The target is bacterial flavodoxin.

Target sequence: MKSIVVYSSQTGNTKKLAETIYENLTDDKAICKIEDAPDPSDFDIVCLGFWLMAGKPDPKSQEYLKKITNQKLFLFATHGASSQSQHAQQALETARTMASQANIIGSFNCPGEVNPKVIKKASSKPEPPVWLKDAPNAEGHPDSKDLEQLTQTLKQCFA

Starting minibinder sequence: QSEEDAVEDFIFENFFGDEGSRFFDDPDNPEFEQLIEAYVRQYFPSPEVDYYVRRFLRRFVRNQ

Folding the sequences together gives this model.
């Protein structure tokens, strides 16, 4: 089976997940950034990683999802400070709807460290955003425990 | 709180708390500016919203 891991990430958080997935694939496999991704019709299995924008996949990932037809699809994302982020669940569900004909074989999400420049700018606001208090909980994520959980999820979904 | 400040708070709350730092790493991506403008319009019907969004992005992203 021919597999591809496609990721949309500029912070490197989602890229860490993509690299772990790639290492756990055993067949004819490729990995690339979303900007360089070939047409999904060339593959049997697509693993797509995206970042969140207002509870949705980023725009480039949305365009790629619309090209998916009947491939096996594994979805992954990082999100802010909370592993229970409603934004991540909404974005994963939105992605499923956009690729409604795909065979969704699984998904994974975990915290991702928030860029310190963003934290610093948010901290200077008179009324800081609500997520700022939880940003320390995302520090260092994705971490080794997140990647171990991802590996276990992959074993179950690709079994 | 001015409307412009409220728009700024909305952007920080809904975009920058996730991987929204992408604006700092991809400052010339017009698709994100347009998407943010469209979402902010849904919550702030003022005709000045697009101006507030563009001014905010320029101040924080250092891009013209």

Every structure and binding effect described here is computed rather than measured.

## Candidate 1: G17T

G17T yields a binder predicted to grip the target about as firmly as the parent sequence, meaning the best design so far. Loop residue Gly17 only grazes the target. Threonine rests against target Trp131, and binder Asp18 reaches target Thr78, but these contacts bring no clear benefit and the change is not kept.

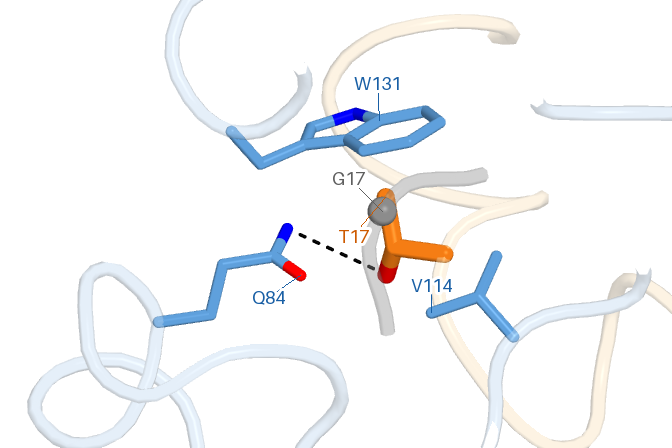
G17T near target Gln84, Val114 and Trp131, with the old residue gray, the new one orange and target residues blue. These views use one predicted model apiece and draw its polar contacts as dashes; a bond that most other predictions lack is treated as absent in the text.

## Candidate 2: D9E

The D9E variant is predicted to bind less tightly than the parent sequence and is dropped. In helix 1, Asp9 forms a salt bridge with target Lys125 near the like-charged target Glu127. The variant cannot be placed reliably, but since charge is conserved, side-chain length may matter here.

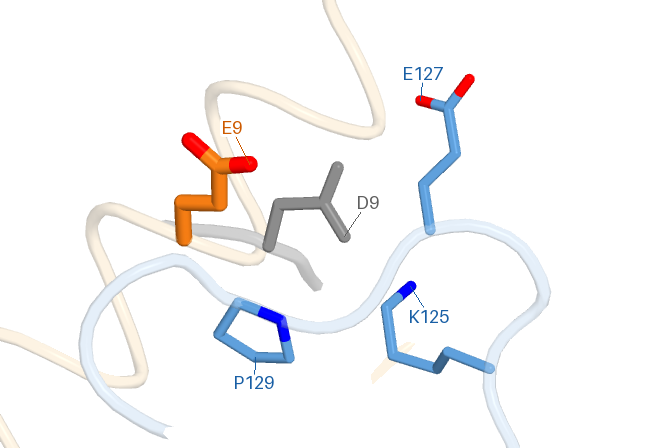
D9E with target Lys125, Glu127 and Pro129.

## Candidate 3: E19Y

The E19Y variant loses predicted affinity and is set aside. Glu19, in helix 2, hydrogen-bonds to target Thr14 and Thr78 and lies against target Trp51. No dependable complex emerges with tyrosine, whose bulky, neutral ring probably cannot replace a carboxylate among these hydroxyl groups.

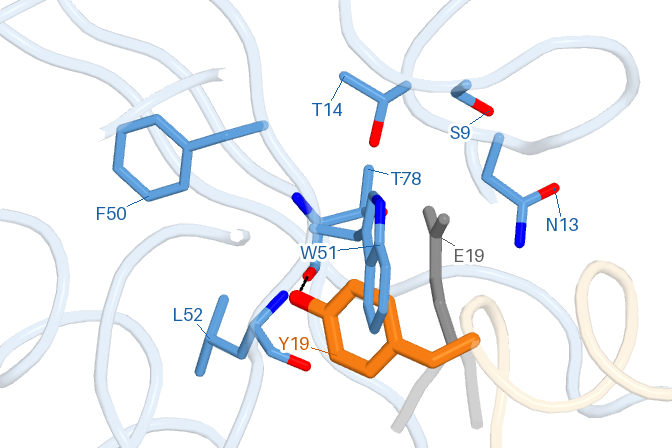
E19Y with target Thr14, Trp51 and Thr78.

## Candidate 4: F10W+R22A

F10W+R22A yields a binder expected to grip more firmly, and it becomes the parent sequence. In helix 1, Phe10 has no stable target contact, whereas the larger tryptophan reaches target Ala54. In helix 2, Ala22 retains arginine's contact with target Gln10 and adds target Thr11, perhaps because a small side chain allows a closer approach. Either change could account for the gain.

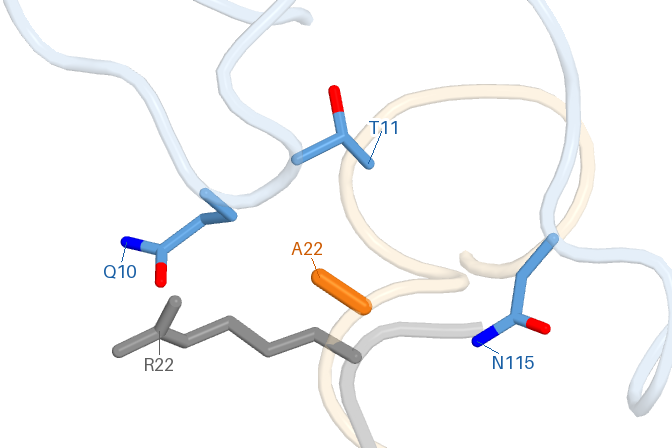
R22A with target Gln10, Thr11 and Asn115, the old binder overlaid on the new pose.

## Candidate 5: G17T

On the updated parent sequence, G17T leaves modelled binding about as tight and is not adopted. Threonine turns the loop's glancing contacts into packing against target Gln84 and Trp131. Binder Asp18 gains hydrogen bonds to target Asn13 and Thr78 while binder Glu19 loses its bond to that threonine, so the effects may cancel.

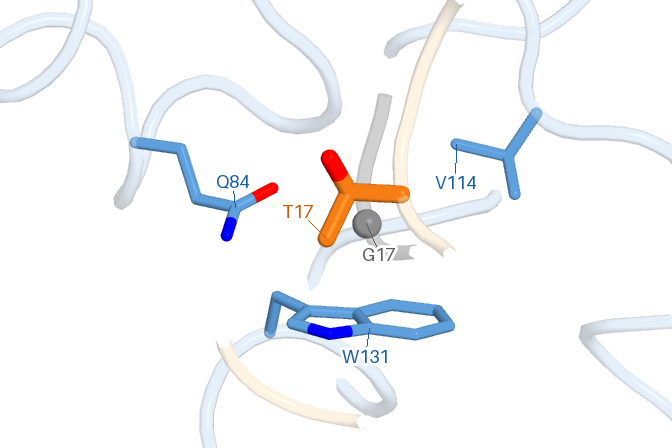
G17T with target Gln84, Val114 and Trp131.

## Candidate 6: N14Y+F15R

The N14Y+F15R variant loses much of its predicted affinity and is discarded. In helix 1, Asn14 makes a backbone hydrogen bond with target Ala54, and Phe15 lies against target Trp51 and Met53. A charged arginine plausibly suits this nonpolar patch poorly, although the variant's placement is uncertain and tyrosine may also contribute.

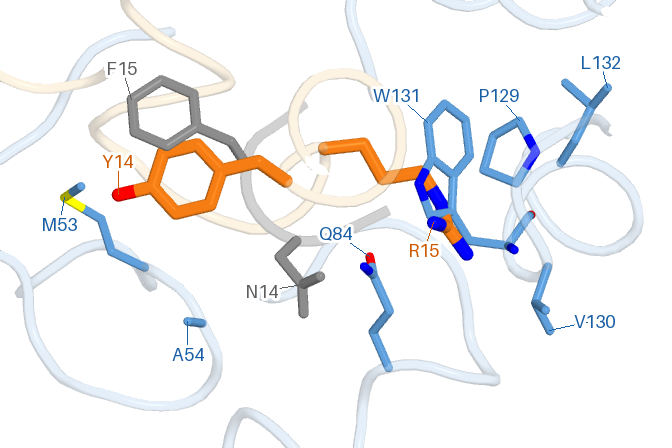
N14Y+F15R overlaid on the earlier pose, with target Met53, Ala54 and Trp131.

## Candidate 7: D5S+E13F

D5S+E13F yields a firmer predicted grip, and both helix 1 changes are carried forward. Asp5 has no lasting contact, while serine hydrogen-bonds to target Lys125. Glu13 contacts target Pro129 and Val130, whereas phenylalanine settles against target Ser83, Gln84, His87 and Trp131. That partly aromatic surface likely welcomes a ring, though the two contributions are not separated.

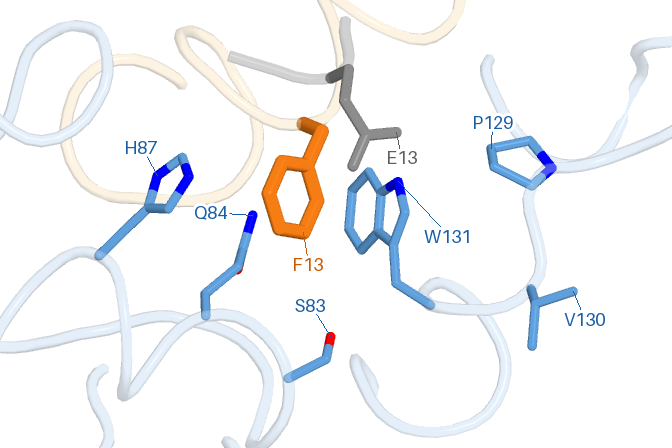
E13F with target Ser83, Gln84, His87, Pro129, Val130 and Trp131.

## Candidate 8: F24Y

The F24Y variant is computed to bind less tightly than the parent sequence, which stays in place. Either ring at this helix 2 position meets target Lys117, Val118 and Lys121, so the contacts do not explain the loss. Partly burying the added hydroxyl may carry a cost.

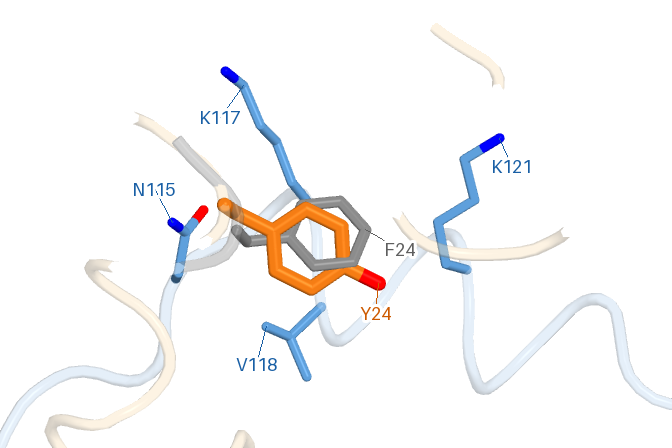
F24Y with target Lys117, Val118 and Lys121.

## Candidate 9: S5E+F24Y

The S5E+F24Y variant loses predicted affinity sharply and is rejected. Tyr24 again keeps phenylalanine's neighbors, but Glu5 gives up serine's hydrogen bonds to target Lys125 and forms no salt bridge in return. The loss exceeds that of F24Y alone, suggesting that Ser5 matters.

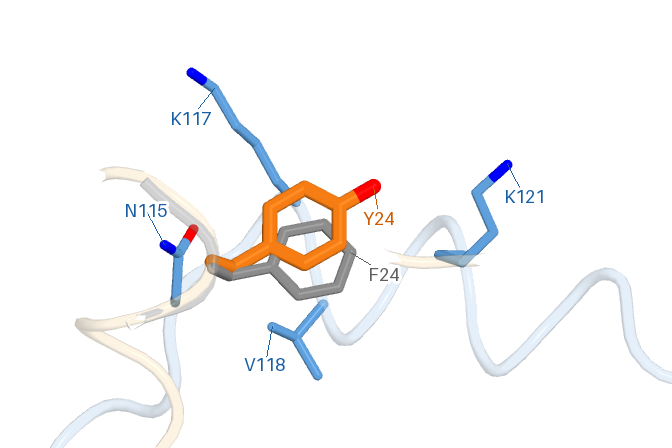
F24Y in the double variant, with target Lys117, Val118 and Lys121.

## Candidate 10: F16L+A22R

F16L+A22R yields a far weaker modelled grip and is not kept. Leu16, in helix 1, still touches target Val118, but the restored Arg22 loses alanine's contacts with target Gln10 and Thr11. Binder Asn14 also parts from target Ala54, hinting that the pair shifts how the binder sits.

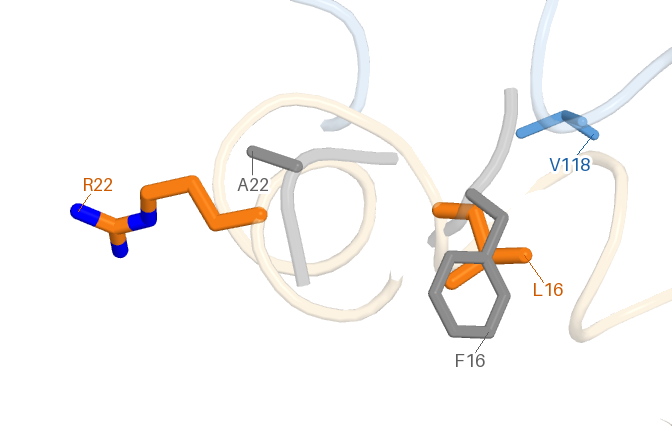
F16L+A22R with target Val118, the old binder overlaid on the new pose.

## Candidate 11: E8W+Y39W

The E8W+Y39W variant is predicted to bind much less tightly and is dropped. In helix 1, Glu8 forms a salt bridge with target Lys125, which tryptophan merely brushes. In helix 3, Trp39 keeps tyrosine's contacts with target Met53 and Ala54 and adds target Lys56. The extra packing apparently cannot offset a looser hold on Lys125.

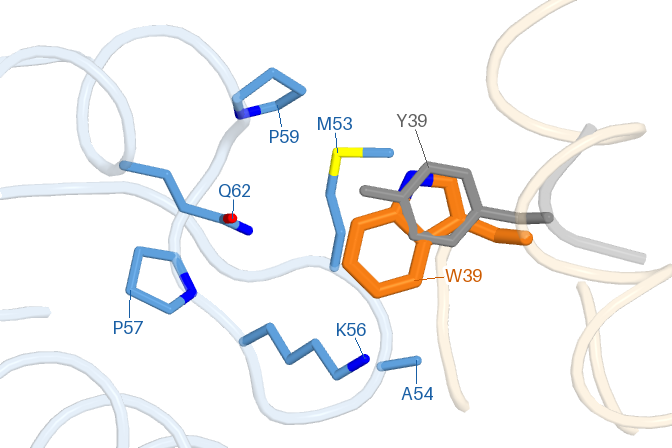
Y39W with target Met53, Ala54 and Lys56.

## Candidate 12: E8P+D25M

The E8P+D25M variant suffers a large loss of computed affinity and is discarded. Its bound arrangement is unresolved. The changes remove Glu8, a partner of target Lys125, and helix 2 residue Asp25, which hydrogen-bonds to target Asn115 and pairs with target Lys117. Losing both salt bridges is probably costly, and proline may also distort helix 1.

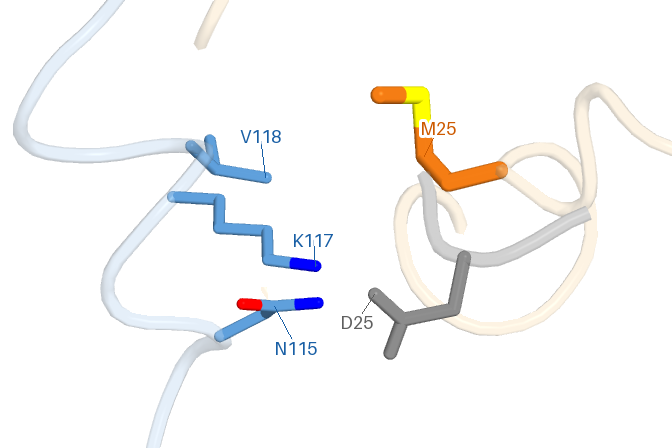
D25M overlaid on the earlier pose, with target Asn115, Lys117 and Val118.

## Candidate 13: S5Y+F60W

S5Y+F60W yields a binder expected to grip far less firmly, so the parent sequence stands. In helix 4, Trp60 meets target Lys121 and Lys125 as phenylalanine does. Tyr5, like aspartate and glutamate there, finds no steady partner. Loss of serine's hydrogen bonds is a plausible cause, though it is not isolated.

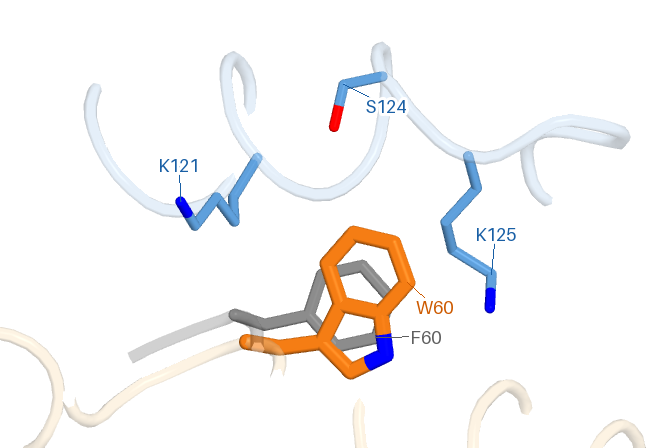
F60W with target Lys121, Ser124 and Lys125.

## Candidate 14: F12M+S21T

The F12M+S21T variant is modelled as binding much less tightly and is rejected. In helix 1, Met12 loses phenylalanine's contacts with target Val118 and Lys121 and reaches target Pro129 and Trp131 instead. In helix 2, Thr21 stays against target Asn115 but lacks serine's hydrogen bonds to it. Both the flat ring and the unbranched serine may fit more closely.

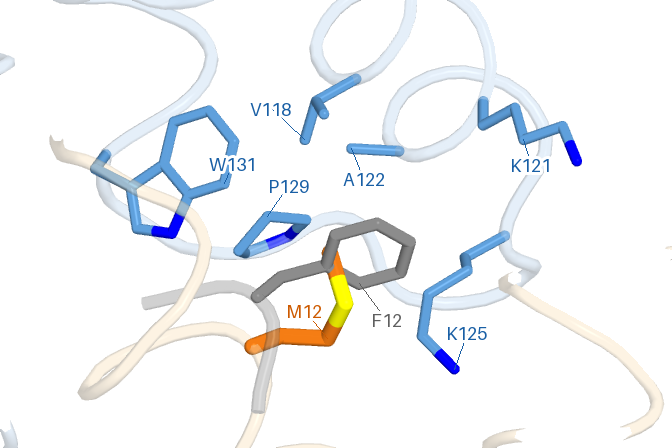
F12M with target Val118, Lys121, Pro129 and Trp131.

## Candidate 15: F13S+E19Q

The F13S+E19Q variant loses predicted affinity heavily and is set aside. No trustworthy placement is found. Serine removes the ring that lies against target His87 and Trp131. Glutamine neutralizes Glu19, whose charge likely suits the hydroxyl and backbone groups it bonds to at target Ser9, Gln10, Thr11 and Thr14. Either loss could dominate.

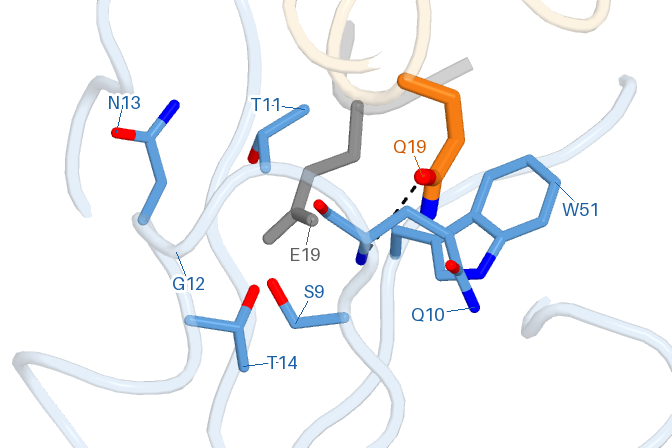
E19Q with target Ser9, Gln10, Thr11 and Thr14.

## Candidate 16: G17T

G17T yields a binder predicted to grip more firmly than the current parent sequence, and it is adopted. Glycine's backbone hydrogen bond to target Gln84 gives way to threonine packing against target Val114 and Trp131, and binder Asp18 gains a hydrogen bond to target Asn13. Having been neutral twice, this change appears to depend on the setting created by D5S+E13F.

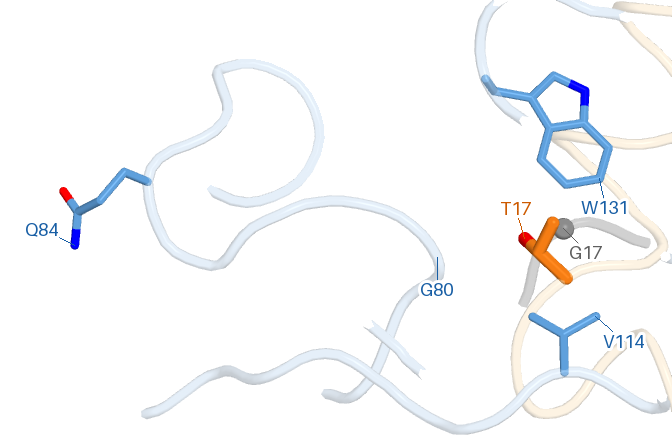
G17T with target Gly80, Gln84, Val114 and Trp131.

## Candidate 17: T17Q+F32V

The T17Q+F32V variant is computed to bind far less tightly and is dropped. The longer Gln17 keeps target Trp131 but trades target Val114 for Gln84. In helix 3, Val32 loses phenylalanine's contact with target Met53. Reduced nonpolar packing at both sites may explain the decline.

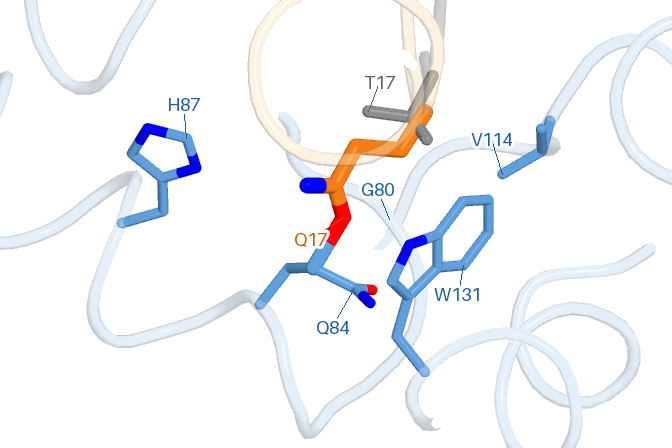
T17Q with target Gln84, Val114 and Trp131.

## Candidate 18: F15L+D18I

The F15L+D18I variant loses much of its predicted affinity and is not kept. Leu15 retains target Met53 but no longer reaches target Ala54. Loop residue Asp18 hydrogen-bonds to target Asn13, Thr78 and His79, whereas isoleucine only rests against target His79 and Gly80, possibly leaving polar groups without partners.

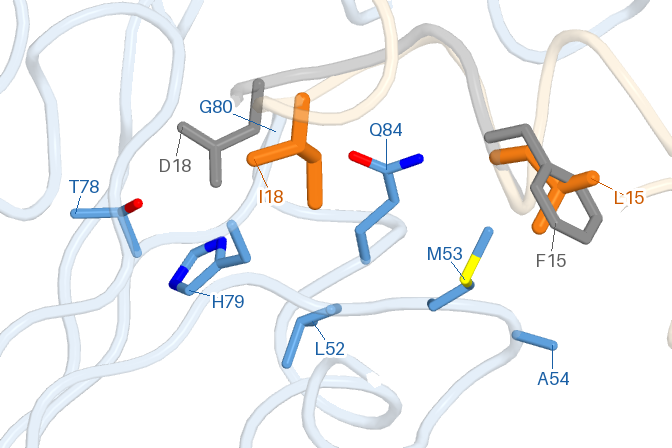
F15L+D18I with target Met53, Ala54, Thr78, His79 and Gly80.

## Final design

The best design carries D5S+F10W+E13F+G17T+R22A. It is predicted to bind far better than the starting sequence, with a confidently modelled interface.

Final sequence: QSEESAVEDWIFFNFFTDEGSAFFDDPDNPEFEQLIEAYVRQYFPSPEVDYYVRRFLRRFVRNQ

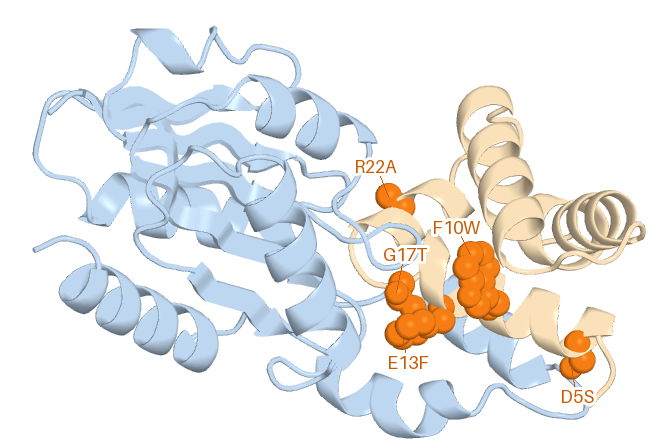
The final complex, with the target pale blue, the binder pale orange and the changed side chains as orange spheres.

## What the predictions favor

The predictions favor an acidic pair, binder Asp18 and Glu19, hydrogen-bonded into the polar site formed by target Ser9 to Thr14, Thr78 and His79. Aromatic packing surrounds it: binder Phe12, Phe16 and Phe24 cover target Val118, binder Phe13 meets target His87 and Trp131, and binder Trp10, Phe15 and Phe32 cover the patch at target Met53 and Ala54.

Binder Glu8, Asp9 and Asp25 supply negative charge for target Lys125 and Lys117. Compact side chains are preferred elsewhere on the binder, with serine at positions 5 and 21, alanine at 22 and, once the other changes are present, threonine at 17.

The models disfavor removing these interface carboxylates, shrinking the phenylalanines or making them more polar, and enlarging the compact residues, although much of this evidence comes from paired changes. Even the conservative D9E and F24Y weaken predicted binding, so similar chemistry does not guarantee a similar fit.